Scientist: How does a small helical binder cover a surface where greasy helix faces lie beside charged side chains and exposed loop backbone? The target is a phosphotransferase from a Candidatus Woesearchaeota archaeon.

Its sequence is: MKLTKKEINQISEFYNLGDIKNIKTVSGGWVNHNFSFITSKGSFIIRVLGKKLNKWKKDQLNFEFKILKHLENNNFPYKIPLPLQNIKGEIVLKLNNKAIWAYKKINGKIIENTTNAQLKEMAIALATYHKHIKNFKLTNKVERDTIKGLKTIN

The starting 80-residue minibinder is: QKFSPLAFLKQFKKQLKRLLEEMKKEAKDEDDEEDEMIMEAMAEAIDVLEEALKNRGDFELDFMAFLMQAILSGGINKKN

The predicted pose of the binder on its target:
């Protein structure tokens, strides 16, 4: 998949990023992202959502964005892929036959082998994530279950 | 090569279980409050991973893999 020059201009205008440079296809890695790029405002990642974004996928994505916002607003001590917003507060950009969202690039690399110290740090981070999110999930369970109920009704 | 969040998290869980068992054996010989707190975090992380892997939620698996890889890349991926 490639982004056209028109699509790149749409992205720049939607998020007010200025000139997009050094756009590259990216694969794998911890973010499952499709493109990276650079502007005067920094380095960014574009994640492509595919050609069809139905109501259920929209609702699921919005819940995921709420989780990221909850972490940001509640002193989660790690950097997260917080979605970019335009001036209207919109996160998802619809292109001709695909939808995308973007976030500021966070440094990372694929590691196959970890030291014991790294394993301990990763465990602490995951336990911290759980503590921040378990109350949020309980509070929002009724809204989430309503969405799941609609998906399971034939 | 294409990265698999599922494969990565399964390997992380396996390594974490191994390390936790090793630390439990060493803790019988040493009394250390910091090690006890770390082992509790490790046990909680294992439980969270088992739940996430059982439910196979794409976002949660992707985010957990993201968080782990970000920490590894620069040491601590903390704010401040």
């Amino acid at each position: 998949m490639k982004l056209t020059k028109k699509e790149i201009n749409q992205i720049s205008e939607f998020y007010n990023l200025g000139d997009i440079k050094n756009i590259k296809t990216v694969s794998g890695g911890w973010v499952n992202h499709n493109f990276s790029f650079i502007t005067s405002k920094g380095s960014f990642i574009i994640r492509v959502l595919g050609k069809k974004l139905n109501k259920w996928k929209k609702d699921q994505l919005n819940f995921e964005f709420k989780i990221l916002k909850h972490l940001e607003n509640n002193n989660f001590p790690y950097k997260i892929p917080l979605p970019l917003q335009n001036i209207k507060g919109e996160i998802v950009l619809k292109l001709n036959n695909k939808a995308i969202w973007a976030y500021k690039k966070i440094n990372g690399k694929i590691i196959e082998n970890t030291t014991n110290a790294q394993l301990k740090e990763m465990a602490i981070a995951l336990a911290t994530y759980h503590k921040h999110i378990k109350n949020f999930k309980l509070t929002n369970k009724v809204e989430r279950d309503t969405i799941k109920g609609l998906k399971t009704i034939n | 090569q294409k990265f698999s969040p599922l494969a990565f998290l399964k390997q992380f869980k396996k390594q974490l279980k191994r390390l936790l068992e090793e630390m439990k054996k060493e803790a019988k010989d040493e009394d250390d409050e910091e090690d006890e707190m770390i082992m509790e975090a490790m046990a909680e992380a294992i439980d969270v991973l088992e739940e996430a892997l059982k439910n196979r939620g794409d976002f949660e698996l992707d985010f957990m893999a993201f968080l782990m890889q970000a920490i590894l890349s620069g040491g601590i991926n903390k704010k401040n």

Colleague: It has to bury nonpolar surface without stranding polar groups. Every structure and binding outcome here is computed, not measured.

Scientist: The first trial is L19W/S73E. Binder L19, in helix 1, touches target N116, L119 and K120. S73, in helix 3, meets target G108 and hydrogen-bonds to the K109 backbone. How do you rate the pair?

Colleague: Very harmful to predicted binding. W19 keeps the same partners, but its binder neighbours L16, R18 and M23 lose contacts, perhaps displaced by the ring. E73 touches target G108 and K109 without the hydrogen bond. Either swap could be responsible.

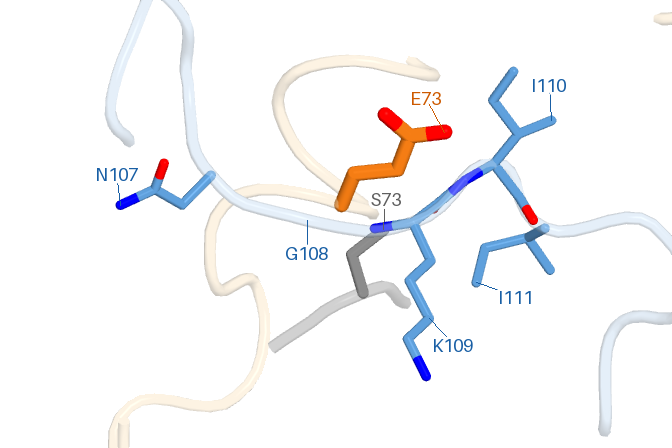
S73E beside target N107 to I111, with the old side chain gray, the new one orange and target residues blue. Only one of the repeated predictions is pictured each time, with dashes for its possible hydrogen bonds; the discussion ignores those that don't recur across predictions.

Scientist: Classify L19F/A41G, again from the start. Binder A41, in helix 2, rests against target I124.

Colleague: Affinity-reducing, by prediction. F19 trades target N116 for A123, and binder R18 and M23 again lose contacts. G41 only grazes target A127. Glycine removes a packing methyl and tends to loosen helices, so both swaps are suspects.

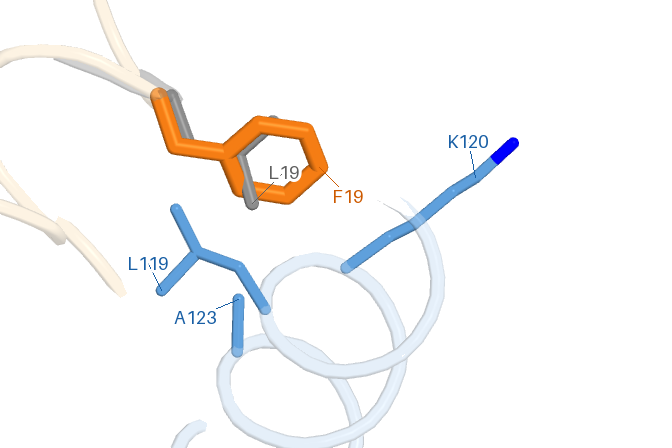
L19F near target L119, K120 and A123, with the old binder overlaid on the new pose.

Scientist: F3E/L72A: gain, loss or wash? Binder loop residue F3 touches target I110, and L72, in helix 3, touches target I111 and M122.

Colleague: A predicted wash, so the starting design stays. A72 retains only target M122, while E3 meets target G29 and forms a backbone hydrogen bond with W30. The new loop contacts may offset the lost packing.

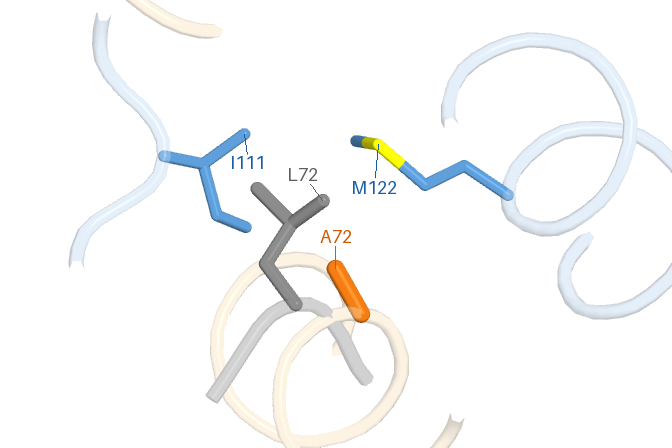
L72A near target I111 and M122, with the old binder overlaid on the new pose.

Scientist: Should A45G/F63Y keep, gain or lose binding? Binder A45, in helix 2, sits against target A123 and L126, and F63, in helix 3, against target L68.

Colleague: It is expected to lose binding. G45 hardly reaches target L126, and Y63 lies against target I80, P81 and Y129 instead of L68. The cost could come from the missing methyl or from putting a hydroxyl in largely nonpolar surroundings.

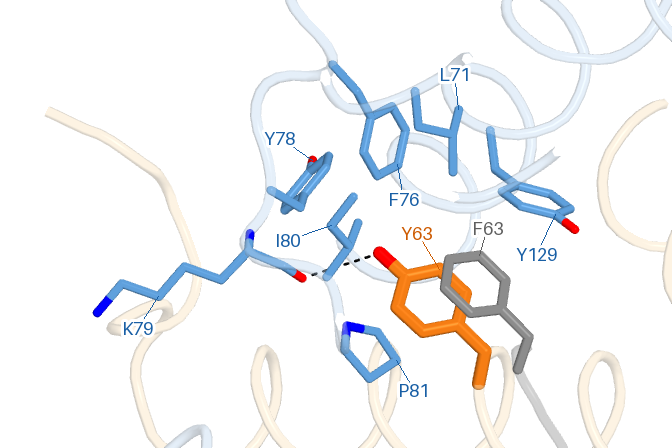
F63Y among target L71, F76, Y78, K79, I80, P81 and Y129.

Scientist: How does G75N compare with the best design so far? Binder G75, in helix 3, just brushes target E121.

Colleague: It binds more tightly in the model and is carried forward. N75 lies against target Y78 and K79 and hydrogen-bonds to the K79 backbone. Binder I76 gains target Q118 and M122, though binder K78 and K79 lose contacts. The amide probably anchors this end of the helix by pairing with exposed backbone.

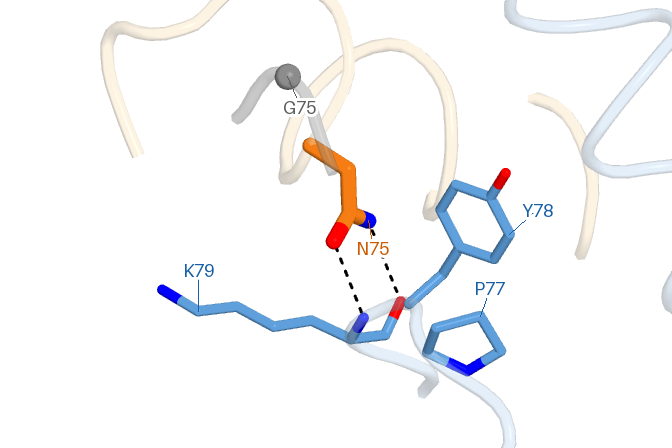
G75N near target P77, Y78 and K79, with the old binder overlaid on the new pose.

Scientist: Rate G57D on that new background. Binder G57 sits in a loop with no lasting target contact.

Colleague: Neutral, the prediction says, and it is not kept. D57 finds no partner either, so its charge presumably stays in solvent.

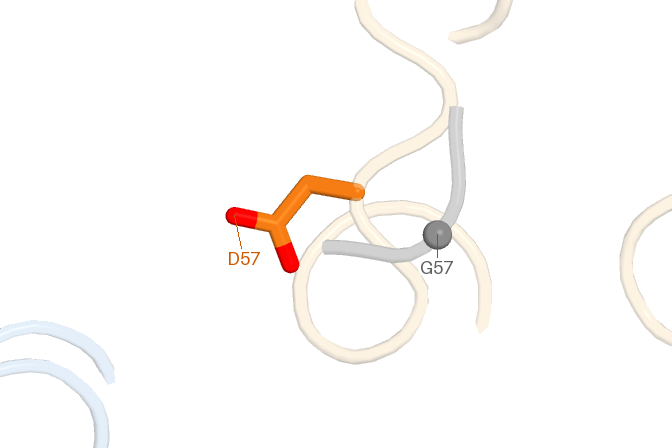
G57D, with the old binder overlaid on the new pose and no target residue near enough to draw.

Scientist: Which class is A41I/N75E? Binder A41 touches target I124, and N75 holds target Y78 and K79.

Colleague: Predicted to reduce affinity. I41 still meets target I124, but nearby binder M42 and E44 lose packing. E75 lets go of the target. Glutamate lacks asparagine's side-chain hydrogen-bond donor, which may explain the loss, although the bulkier I41 could contribute.

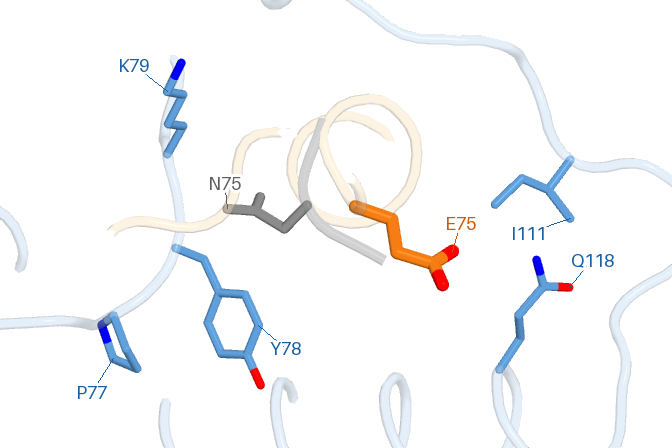
N75E with target P77, Y78, K79, I111 and Q118.

Scientist: A quick check on K2Y, where binder loop residue K2 skims target G28: gain, loss or wash?

Colleague: A computed wash, and not kept. Y2 rests on target G29, but a contact so near a flexible terminus may be worth little.

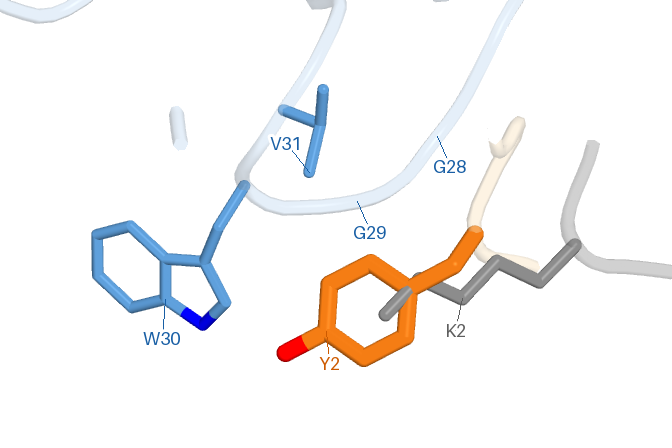
K2Y beside target G28, G29, W30 and V31.

Scientist: What is expected of L19Y/L72M? Binder L19 touches target N116, L119 and K120, while L72 now touches target I111, T114 and M122.

Colleague: Likely to lose binding. The binder repositions, Y19 gives up target L119, and M72 gives up target T114. All three aromatics at binder position 19 appear in weaker predictions, suggesting leucine fits better, but each comes with a second swap.

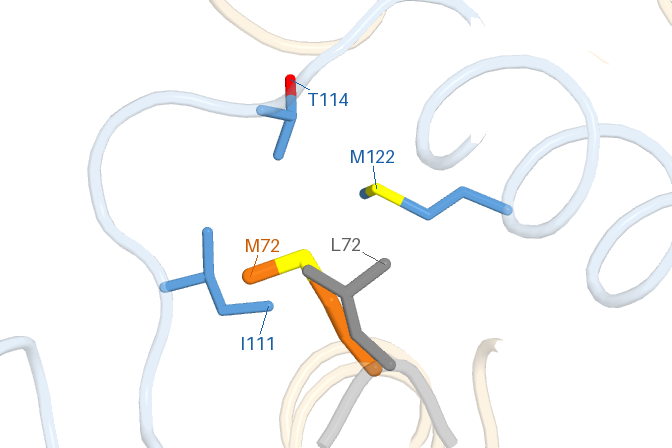
L72M with target I111, T114 and M122.

Scientist: Compare F3Y with the best design so far. There, binder F3 lies along target G28 and G29, with a backbone hydrogen bond to W30.

Colleague: Its modelled binding is weaker. Y3 moves to target I110, the binder settles differently, and binder P5 leaves target W30. The earlier glutamate makes that backbone bond without a ring, so staying on this target loop may matter more than being aromatic. Why a hydroxyl disrupts it is unclear.

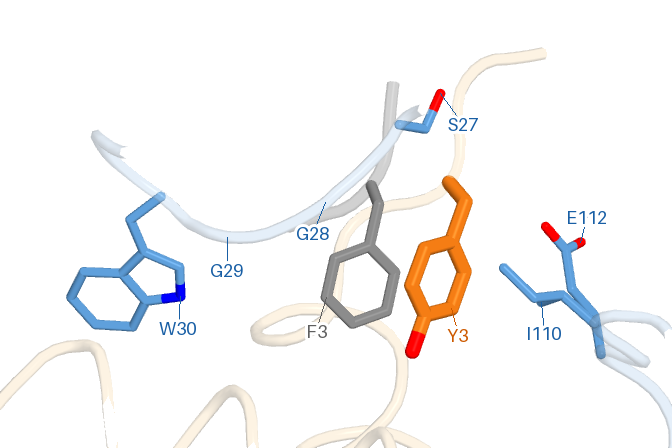
F3Y with target S27, G28, G29, W30, I110 and E112.

Scientist: How would you rate F12V/I76V? Binder F12, in helix 1, covers target L119 and M122, and I76, in helix 3, touches target Q118, E121 and M122.

Colleague: Harmful, as predicted binding goes. V12 keeps only target M122, V76 has no steady partner, and the binder moves. Both valines seem too short to cover this patch, though their effects cannot be separated.

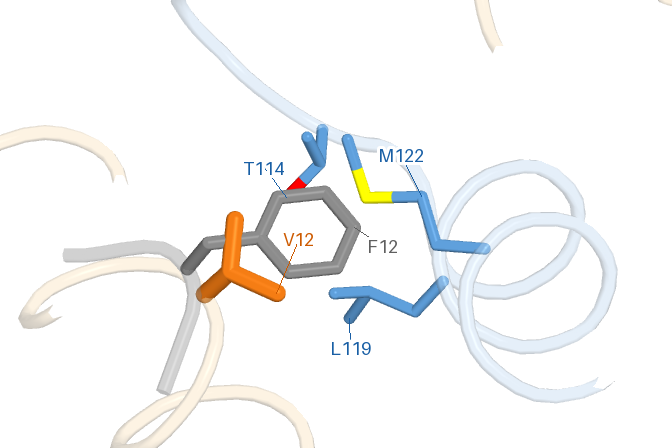
F12V near target T114, L119 and M122.

Scientist: Classify L72A/I76V. Binder L72 and I76 both touch target M122, with L72 also reaching I111 and T114, and I76 reaching Q118 and E121.

Colleague: Affinity-reducing in the model. A72 keeps target I111 and M122, and its backbone hydrogen-bonds to Q118, but V76 merely grazes target K79 as the binder resettles. The earlier pair containing L72A is neutral, which points toward I76V, although the backgrounds differ.

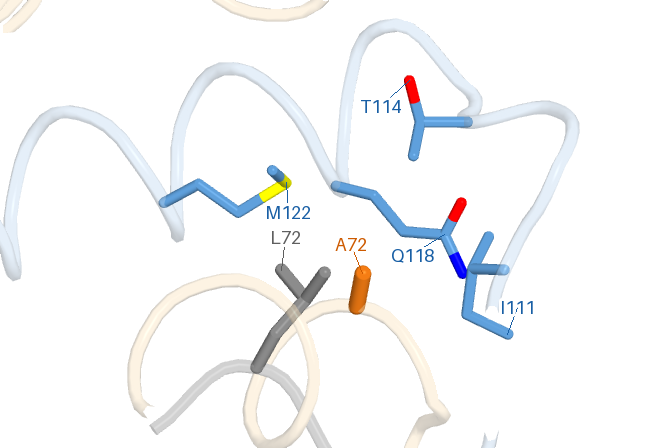
L72A with target I111, T114, Q118 and M122.

Scientist: Gain, loss or wash for A45W/I76K? Binder A45 sits against target A123 and L126, and I76 against target Q118, E121 and M122.

Colleague: A large predicted loss. W45 reaches target L126, Y129 and H130 and hydrogen-bonds to the L126 backbone, yet the binder is displaced and its A41, E44 and V48 lose contacts. K76 makes no lasting contact. The ring may wedge the helices apart, while lysine abandons isoleucine's packing.

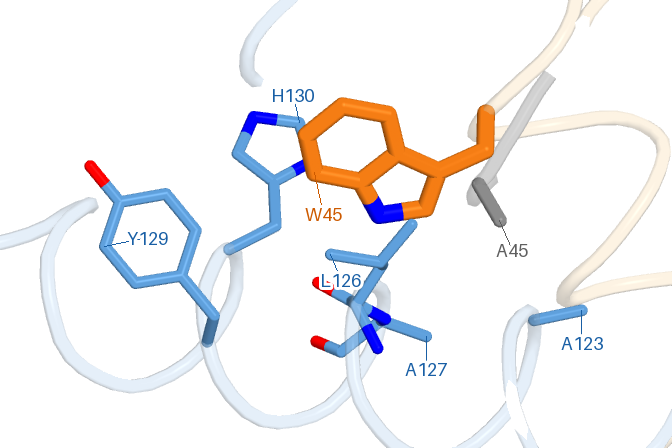
A45W against target A123, L126, A127, Y129 and H130.

Scientist: Would L67Q keep, gain or lose binding? Binder L67, in helix 3, nestles against target I80 and Y129.

Colleague: It is predicted to lose binding. Q67 only brushes target L68, L71, K79, I80 and P81, the binder changes position, and its N75 loses target Y78. An amide is probably a poor substitute for leucine in this greasy pocket.

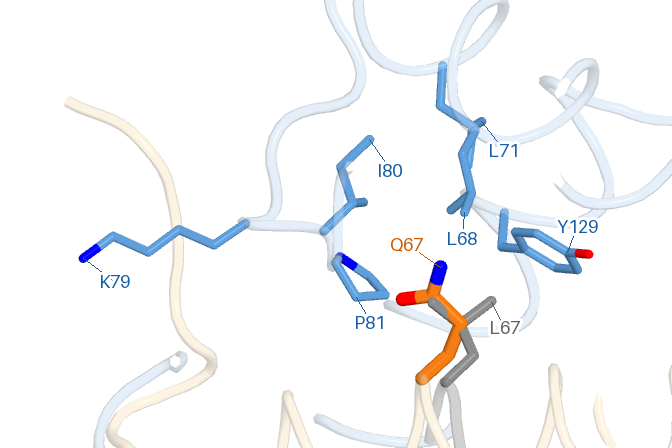
L67Q among target L68, L71, K79, I80, P81 and Y129.

Scientist: Describe K2D against the best design so far. Binder K2 has only that glancing contact with target G28.

Colleague: Predicted binding is about the same, so it is not kept. D2 has no persistent contact. With lysine, tyrosine and aspartate faring alike, this position seems to contribute little.

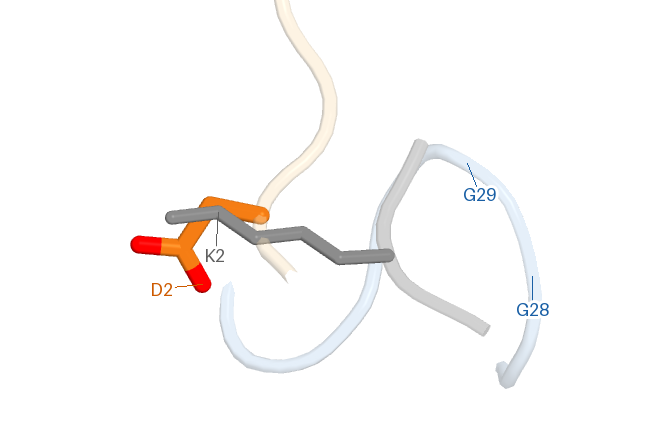
K2D near target G28 and G29.

Scientist: Rate V48L/S73A. Binder V48, in helix 2, currently touches target H130, and S73 touches target G108 without its original hydrogen bond.

Colleague: Beneficial to predicted binding, and both swaps are kept. L48 spans target L126, Y129 and H130, while A73 still meets target G108. Binder E44 gains a salt bridge to target K134, and binder Q69 a hydrogen bond to the target G29 backbone. Leucine may fill the space better, and alanine favors a helix while shedding an unpaired hydroxyl, but neither can take sole credit.

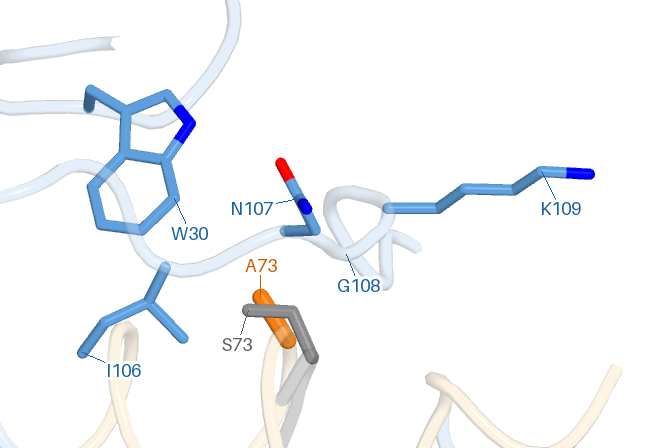
S73A with target W30, I106, N107, G108 and K109.

Scientist: Which design is best overall?

Colleague: The one carrying V48L/S73A/G75N. It is predicted to bind far better than the start, with a confidently modelled interface.

Its sequence is: QKFSPLAFLKQFKKQLKRLLEEMKKEAKDEDDEEDEMIMEAMAEAIDLLEEALKNRGDFELDFMAFLMQAILAGNINKKN

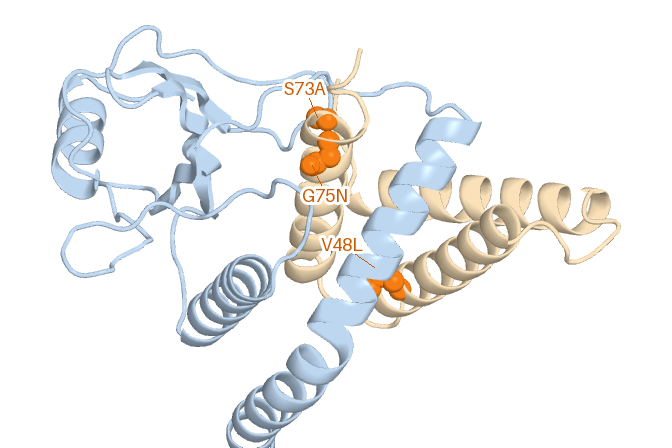
The whole final complex, with the target pale blue, the binder pale orange and side chains differing from the start as orange spheres.

Scientist: So what does this target want from a binder?

Colleague: The predictions favor closely fitted nonpolar side chains along the target helix from N116 to H130. Binder F12, L19 and I76 cover the area around target L119 and M122, alanines at binder 41 and 45 let the helices sit close, and binder L48 reaches target L126, Y129 and H130. Binder L67 supplies a nonpolar partner for target I80 and Y129, with F63 and F66 packing nearby.

At the edges, they favor asparagine at binder 75 for the target K79 backbone, a small residue at binder 73, and binder F3 along the target's G29 loop. Binder positions 2 and 57 tolerate the swaps tried.

They disfavor glutamine at binder 67 and tyrosine at binder 3. From paired swaps, and so less certainly, they also argue against aromatics at binder 19, glycine at 41 or 45, tryptophan at 45, glutamate at 73 or 75, valine at 12, and valine or lysine at 76.